# Reading a minibinder's interface with an acetyltransferase

A tryptophan stands out from one helix of this acetyltransferase from Actinomycetes, offering a broad ring for a binder to lean on. Our minibinder, 66 residues long, meets the site with two helices and a C-terminal loop. Every structure and outcome here is a computational prediction, and none comes from an assay.

Target sequence: MTVTLRVDATPTAGALTLRPWNAGDVEALVEIYRDPTLRRWTSLHVEDTEGAKWWLDIQDRGWRTGKRLSFAVLEDDLPGVAGYLALKRPDPQGSAAGLTYWTAAHARGRGVAPRALEGLSTWALSTGGLRHLELIHEAANEASCRVAGKASFRLHHTLPDGSHVHMRDCR

Starting binder: SEEEEEEEIEEEVLPFFSFLDREEKREFIRELFKLLVKNKSSSEYRRLLFRLVEALDDNYWGDPIA

Computed backbone of the complex, before any changes:
């Protein structure tokens, strides 16, 4: 079973759609992964359409096992894929998940990440049946710290390597 | 069996992977992914790749680019 979510428009920003990745995203993925900033922080570098197909198979496996529910983030009023957002669930029967995301270069600076993160987190802690969410980032990634704060995550602690752990719990 | 072989491969690779720091883990996955795509490798290696991505602590931190 897959999930598609809607983030409502605001007076200053259009609606977002969070949907599973699919074969229609192959060309977007190849273009997105040309970005050196994204490549610096990620491991599964899509170099061509064959790599995109492998990348998509990995997302599909995440959905089938329940261990990683990954979404393409779309701005409803604009073409293309704006970003990536996922719930990482090491135990699919458990009540906790980690969150990860990235924003495509062309979509940065428009508040897409915090809005998408807020929408997914709200769904996850209610209809999604989860009780605890965490988001971990390197200390130097100040943008990630700001995104977590805007999505109502609280800085909870640091790891031995200095990484920040932000948490959000159901009420 | 094929399932038993997959478990043996994972049991050898995962401990090694766990000793790598985050950047080394990223580079290991980057090189493995490139190789698997180039060689159109079997489903056994797709499962291994998924497990390594699952094990990478900072797979997600490099992404938060608002």
């Amino acid at each position: 079973m897959t999930v598609t979510l809607r983030v409502d428009a605001t007076p200053t920003a259009g609606a977002l759609t969070l949907r599973p990745w699919n074969a229609g995203d192959v060309e977007a993925l190849v273009e997105i992964y040309r970005d050196p900033t994204l490549r610096r922080w990620t491991s599964l570098h899509v170099e061509d359409t064959e790599g995109a197909k492998w990348w998509l198979d990995i997302q599909d496996r995440g959905w089938r096992t329940g261990k990683r529910l990954s979404f393409a983030v779309l701005e409803d009023d604009l073409p293309g894929v704006a970003g990536y957002l996922a719930l990482k669930r090491p135990d699919p029967q458990g009540s906790a998940a980690g969150l990860t995301y990235w924003t495509a270069a062309h979509a940065r600076g428009r508040g897409v990440a915090p809005r998408a993160l807020e929408g997914l987190s709200t769904w996850a802690l209610s209809t999604g049946g989860l009780r605890h969410l965490e988001l971990i980032h390197e200390a130097a990634n100040e943008a990630s710290c700001r995104v977590a704060g805007k999505a109502s995550f609280r800085l909870h602690h640091t790891l031995p390597d200095g990484s920040h752990v932000h948490m959000r719990d159901c009420r | 069996s094929e399932e038993e072989e997959e478990e043996e491969i994972e049991e050898e690779v995962l401990p090694f992977f766990s000793f790598l720091d985050r950047e080394e883990k990223r580079e290991f996955i980057r090189e493995l992914f490139k190789l698997l795509v180039k060689n159109k490798s079997s489903s056994e290696y797709r499962r291994l790749l998924f497990r390594l991505v699952e094990a990478l602590d900072d797979n997600y931190w490099g992404d938060p680019i608002a």

At the start, binder F33, L36 and V37, on helix 2, rest against that tryptophan, target W54. Binder helix 3 lies by target I58 and R61, and the loop reaches target N141.

In each round, a script makes several swaps in the template, meaning the best design so far, and the result is compared with it. Swaps are always in the binder.

## Helix 2 and the C-terminal loop

Round 1. What happens with R30->M, F50->Y, N59->Q and P64->E?

Result: The set is expected to hurt greatly, so the template stays. Binder R30 hydrogen-bonds to target H45 and the backbone of R39, R40 and T42, whereas methionine only rests against L44 and H45. That loss plausibly matters, though the pose also shifts. Binder Y50 gains a hydrogen bond to target D57, and positions 59 and 64 still make only glancing contact.

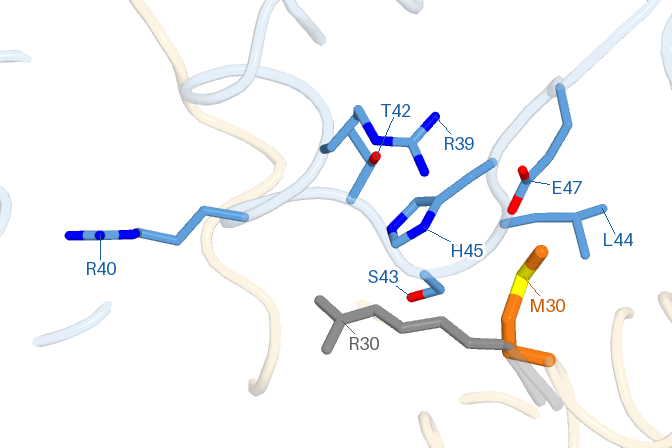
R30->M near target R39, R40, T42 and H45, with the old side chain gray, the new one orange and target residues blue. Here and below, any dashes link polar atoms that lie close in one sampled model; a bond that most other predictions lack is treated as absent in the text.

Round 2. How does the design fare with L56->M, W61->K, P64->H and I65->V?

Result: These swaps are expected to help, and all four enter the template. Binder P64 and I65 only graze the target. In the shifted pose, binder H64 nestles among target T100, Y101, L135, H137 and S144, hydrogen-bonding to the backbone of Y101 and I136. Binder V65 meets target L38, W41 and W102 and pairs its backbone with Y101 and T103, as a strand would.

Binder K61 trades tryptophan's backbone bond to target N141 for one to K88, plus a salt bridge with D161. Binder M56 has no lasting contact. Better seating of the loop probably explains the gain, but no single swap can claim it.

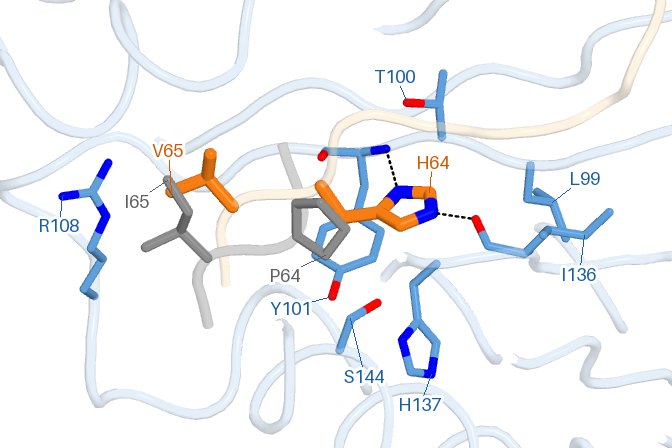
P64->H and I65->V beside target T100, Y101, I136, H137 and S144.

Round 3. What do R30->Q and D57->E do?

Result: Expect this pair to hurt badly; it is dropped. Binder Q30 keeps the hydrogen bonds to target T42 and H45 but loses those to R39 and R40. Binder E57 preserves aspartate's salt bridge with target R68. Suspicion therefore falls on position 30, where arginine's long, branched tip can reach several backbone oxygens.

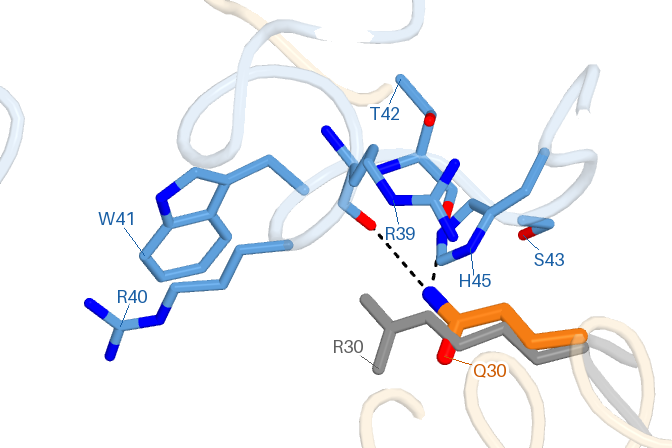
R30->Q beside target R39, R40, T42 and H45.

Round 4. What follows from R26->Y, R30->I, F33->L and H64->L?

Result: The combination is expected to hurt severely and is discarded. No reliable pose emerges, so new contacts cannot be read. The swaps remove binder R26's charge near target E138, the hydrogen-bonding groups of binder R30 and H64, and the ring of binder F33 beside target W54. Any of these could contribute.

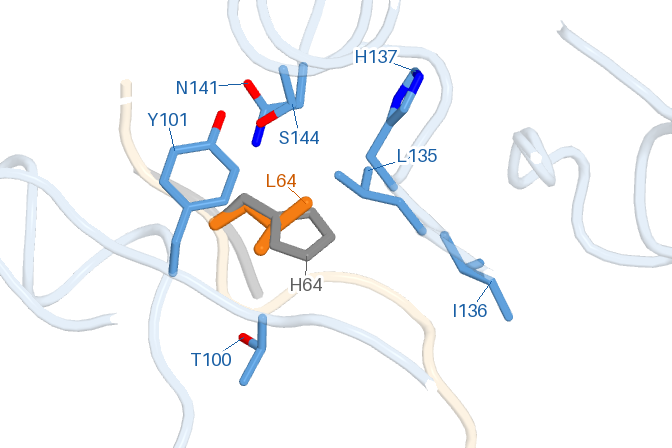
H64->L among target T100, Y101, I136, H137 and S144.

## Around the target's strands and W54

Round 5. Where do K34->Q and Y60->G leave the design?

Result: Predicted binding is about unchanged, and the template stays. Binder Y60 lies over target P90, A97, G98 and E134, contacts that glycine largely gives up. Binder Q34 adds a hydrogen bond to the backbone of target H45, where lysine has no steady partner. Either the ring is dispensable or the changes offset each other.

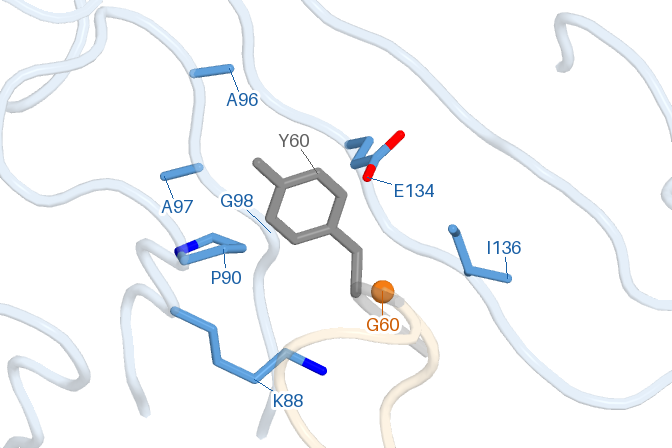
Y60->G beside target K88, P90, A97, G98 and E134.

Round 6. What is the effect of L36->K with D58->L?

Result: They are expected to hurt a great deal and are left out. Binder K36 touches target W54 as leucine does, and position 58 still only brushes target P90. Elsewhere, binder F33 loses target I58 and binder Y60 loses its bond to target K88. The swapped residues' own contacts do not explain the drop.

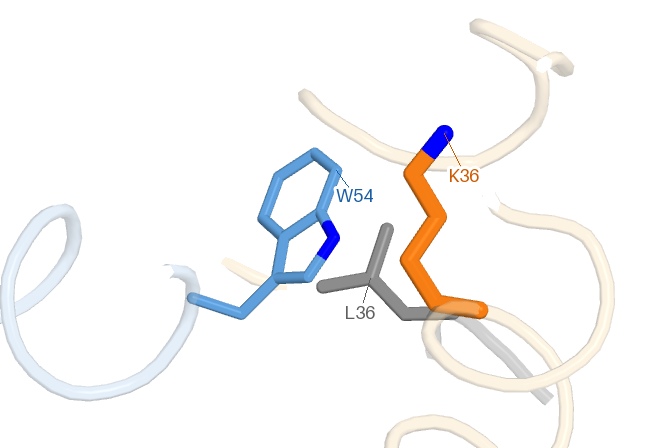
L36->K against target W54.

Round 7. How do R26->E and D58->N play out?

Result: This pair is expected to hurt heavily, so neither is kept. Binder R26 leans on target W41 and pairs with E138; glutamate does neither and just skims S43. Binder N58 remains marginal, like aspartate. Placing a negative charge near an acidic target residue is a plausible cause.

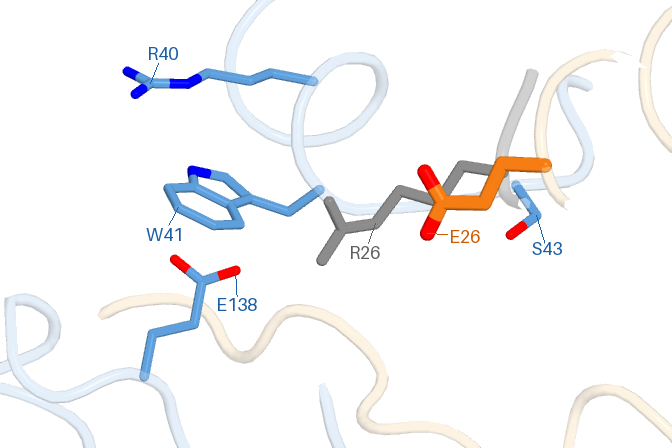
R26->E near target W41, S43 and E138.

Round 8. What comes of D57->A and Y60->R?

Result: The swaps are expected to hurt greatly, and the template stands. Binder A57 still touches target K88 but cannot form the salt bridge with R68. Binder R60 exchanges tyrosine's packing for a bridge to target E134 and contact with I136. The new charge pair evidently fails to offset the losses.

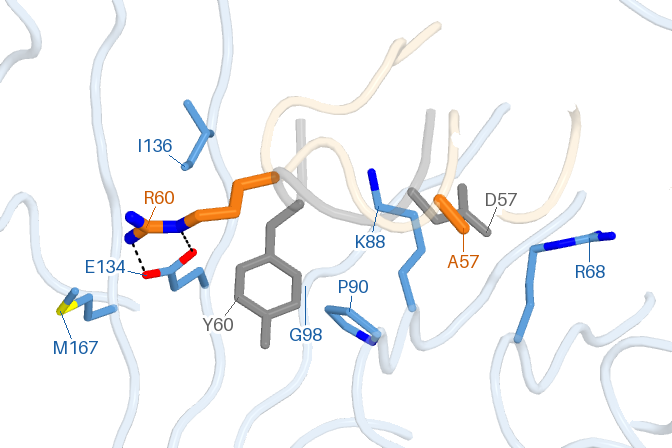
Y60->R and D57->A near target R68, K88, E134 and I136.

Round 9. What about L36->Y and K61->D?

Result: Together they are expected to hurt and are set aside. Binder Y36 stays on target W54 and adds a hydrogen bond to target D57. Binder D61 keeps its backbone bond to target K88 but loses I136 and the bridge with D161, which binder R22 takes over. An acid probably suits this spot less well than lysine.

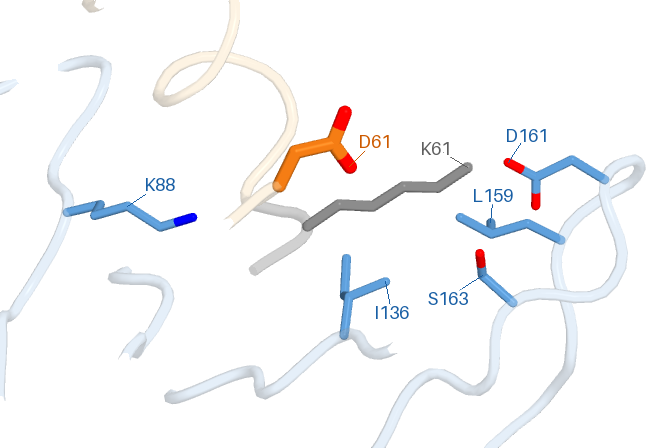
K61->D near target K88, I136 and D161.

Round 10. How does the binder respond to F33->Y, L36->R, Y60->M and D63->N?

Result: This set is expected to hurt severely and is dropped, with no dependable pose to inspect. In the template, binder F33 and L36 cover target W54, binder Y60 covers target P90, and binder D63 touches target W41. A hydroxyl and a charge may disturb the greasy patch around W54, but that is a guess.

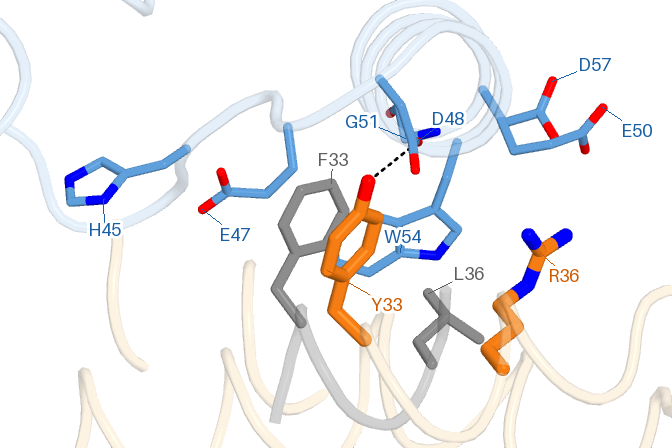
F33->Y and L36->R near target H45, G51 and W54.

Round 11. What do R26->M, R30->K, D58->P and Y60->F bring?

Result: They are expected to hurt substantially, and none is kept. Binder K30 retains the positive charge yet loses arginine's hydrogen bonds, merely touching target H45, which suggests that shape matters here. Binder M26 keeps target W41 but gives up E138. Binder P58 now rests on target P90, while binder F60 leaves tyrosine's place and only grazes target I136.

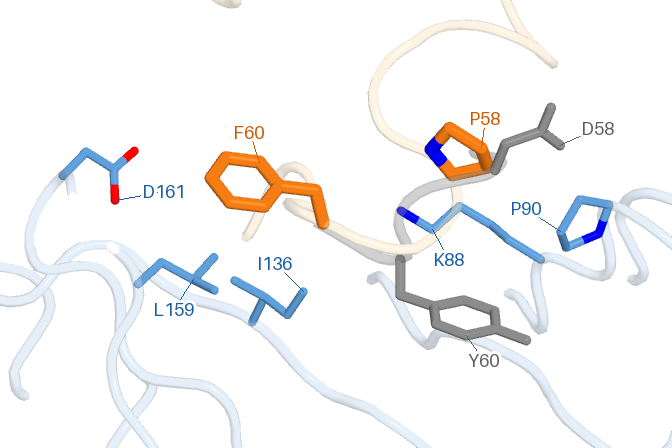
Y60->F and D58->P near target K88, P90 and I136, with the old binder laid onto the new pose.

Round 12. What changes with F33->W and V37->I?

Result: The pair is expected to hurt, so the template holds. Binder W33 keeps most of phenylalanine's neighbors and bonds to the backbone of target H45, but loses G51. Binder I37 keeps target G51 while losing E50 and W54. Both side chains are larger, and may crowd a patch that already fits.

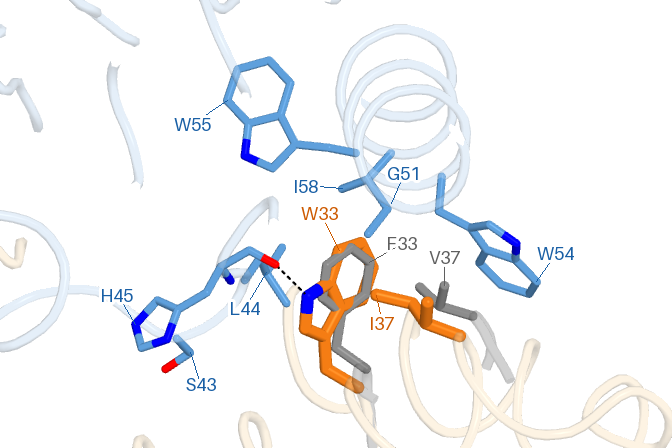
F33->W and V37->I beside target H45, G51, W54 and I58.

## Helix 3 and its neighboring loops

Round 13. What happens with L36->D and D57->N?

Result: These swaps are expected to hurt badly and are discarded. No trustworthy pose is found. Position 36 replaces a greasy contact on target W54 with an acid, and position 57 loses the charge that pairs with target R68. Either could be costly.

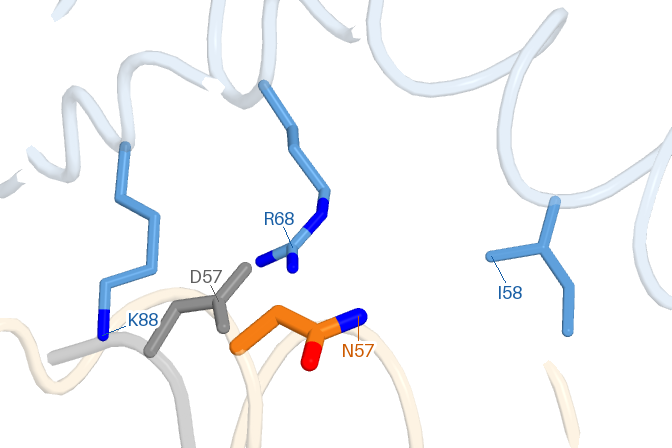
D57->N near target R68 and K88.

Round 14. How do D57->S and D63->N fare?

Result: Expect them to hurt; neither is carried forward. Binder N63 stays on target W41 and removes a like-charge pairing with E138, which looks favorable. However, binder S57 loses the bridge to target R68, keeping only K88, and that may outweigh the relief.

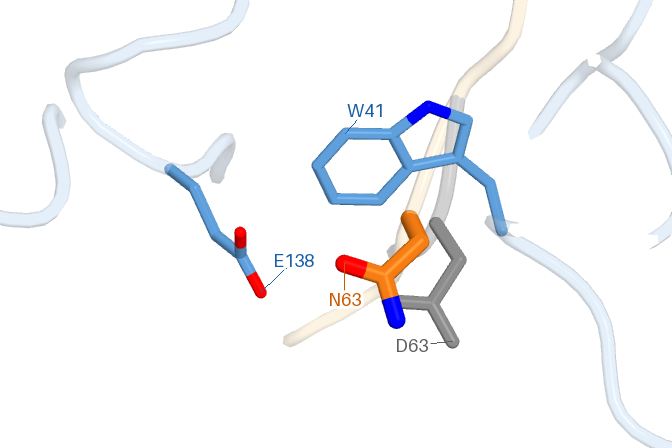
D63->N beside target W41 and E138.

Round 15. What is the effect of I29->K and F50->H?

Result: This pairing is expected to hurt greatly, leaving the template in place. Binder K29 touches target S43 as isoleucine does. Binder H50 keeps target I58 but contacts target D57 instead of R61. Both swaps reduce hydrophobic surface, though the modest contact changes do not fully explain the drop.

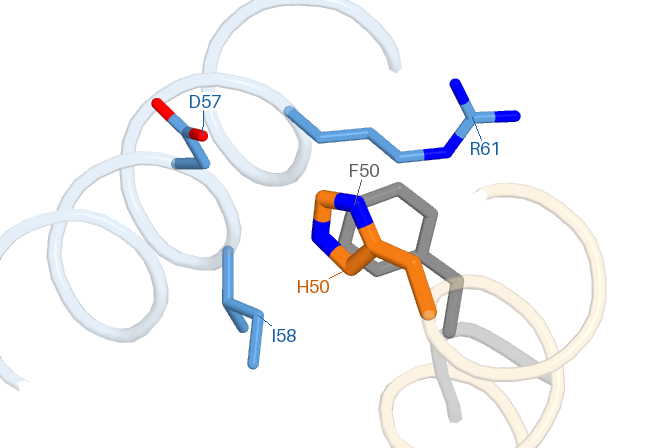
F50->H near target D57, I58 and R61.

Round 16. Where do F50->L, N59->F, Y60->W and D63->S lead?

Result: The set is expected to hurt heavily and is left out. Binder L50 keeps target R61 but loses I58. Binder W60 covers much of tyrosine's patch, without the backbone bond to target K88. Position 59 stays marginal, and binder S63 still touches target W41. Losing the ring at position 50 may contribute.

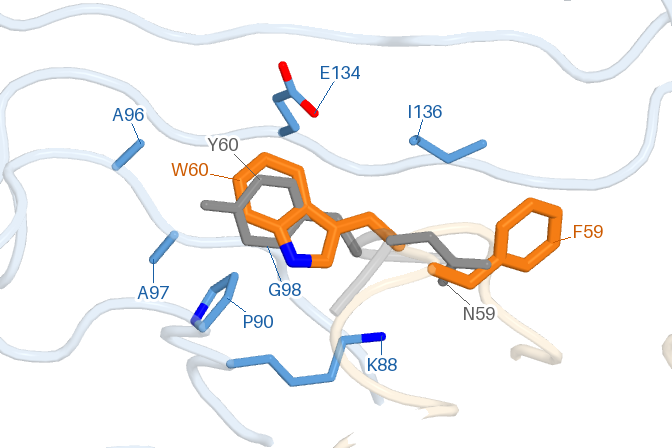
Y60->W and N59->F near target K88, P90, G98 and I136.

Round 17. What do K40->P and F50->Y do?

Result: Both enter the template, as the pair is expected to help. Binder Y50 keeps phenylalanine's contacts with target I58 and R61 and adds a hydrogen bond to target D57. Binder P40 stays on target W54, giving up lysine's bridge to E50, and may stiffen the loop between the helices. The credit cannot be divided. F50->Y also appears in round 1, a reminder that a swap's company and background matter.

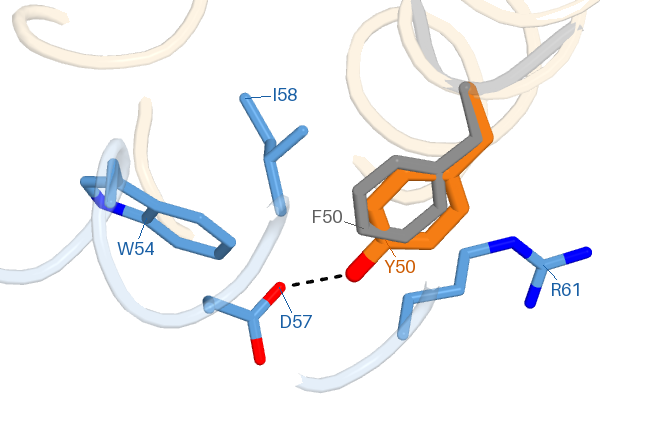
F50->Y beside target W54, D57, I58 and R61.

## The whole interface

The best design combines the swaps of rounds 2 and 17. It is predicted to bind far better than the starting binder, with a confidently modelled interface.

Final binder: SEEEEEEEIEEEVLPFFSFLDREEKREFIRELFKLLVKNPSSSEYRRLLYRLVEAMDDNYKGDHVA

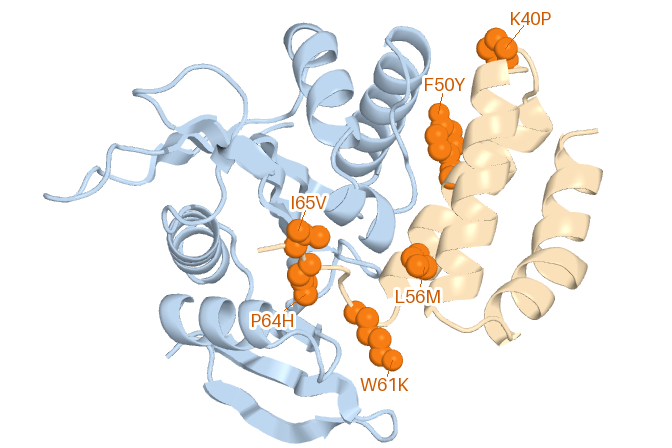
The final complex, with the target pale blue, the binder pale orange and side chains that differ from the start as orange spheres.

What does this target want? Because swaps always come in groups, each preference is an inference. On helix 2, the predictions favor arginine at binder position 30 for the target backbone at R39, R40 and T42, and arginine at 26 beside target W41. Around target W54 they favor hydrophobic binder residues of the present size: F33, L36 and V37, with P40 alongside.

On helix 3, they favor tyrosine at 50, packing on target I58 and R61 while bonding to target D57, and aspartate at 57 facing target R68. In the loop, they favor lysine at 61 for target D161, histidine at 64 for the pocket by target Y101 and H137, and valine at 65, its backbone paired with the target's strand. The ring at binder position 60 appears less essential.

The predictions argue against replacing binder R30, even with lysine, and against acids at 26, 36 or 61. They also discourage removing the charge at 57, enlarging 33 and 37 together, or putting leucine or histidine at 50.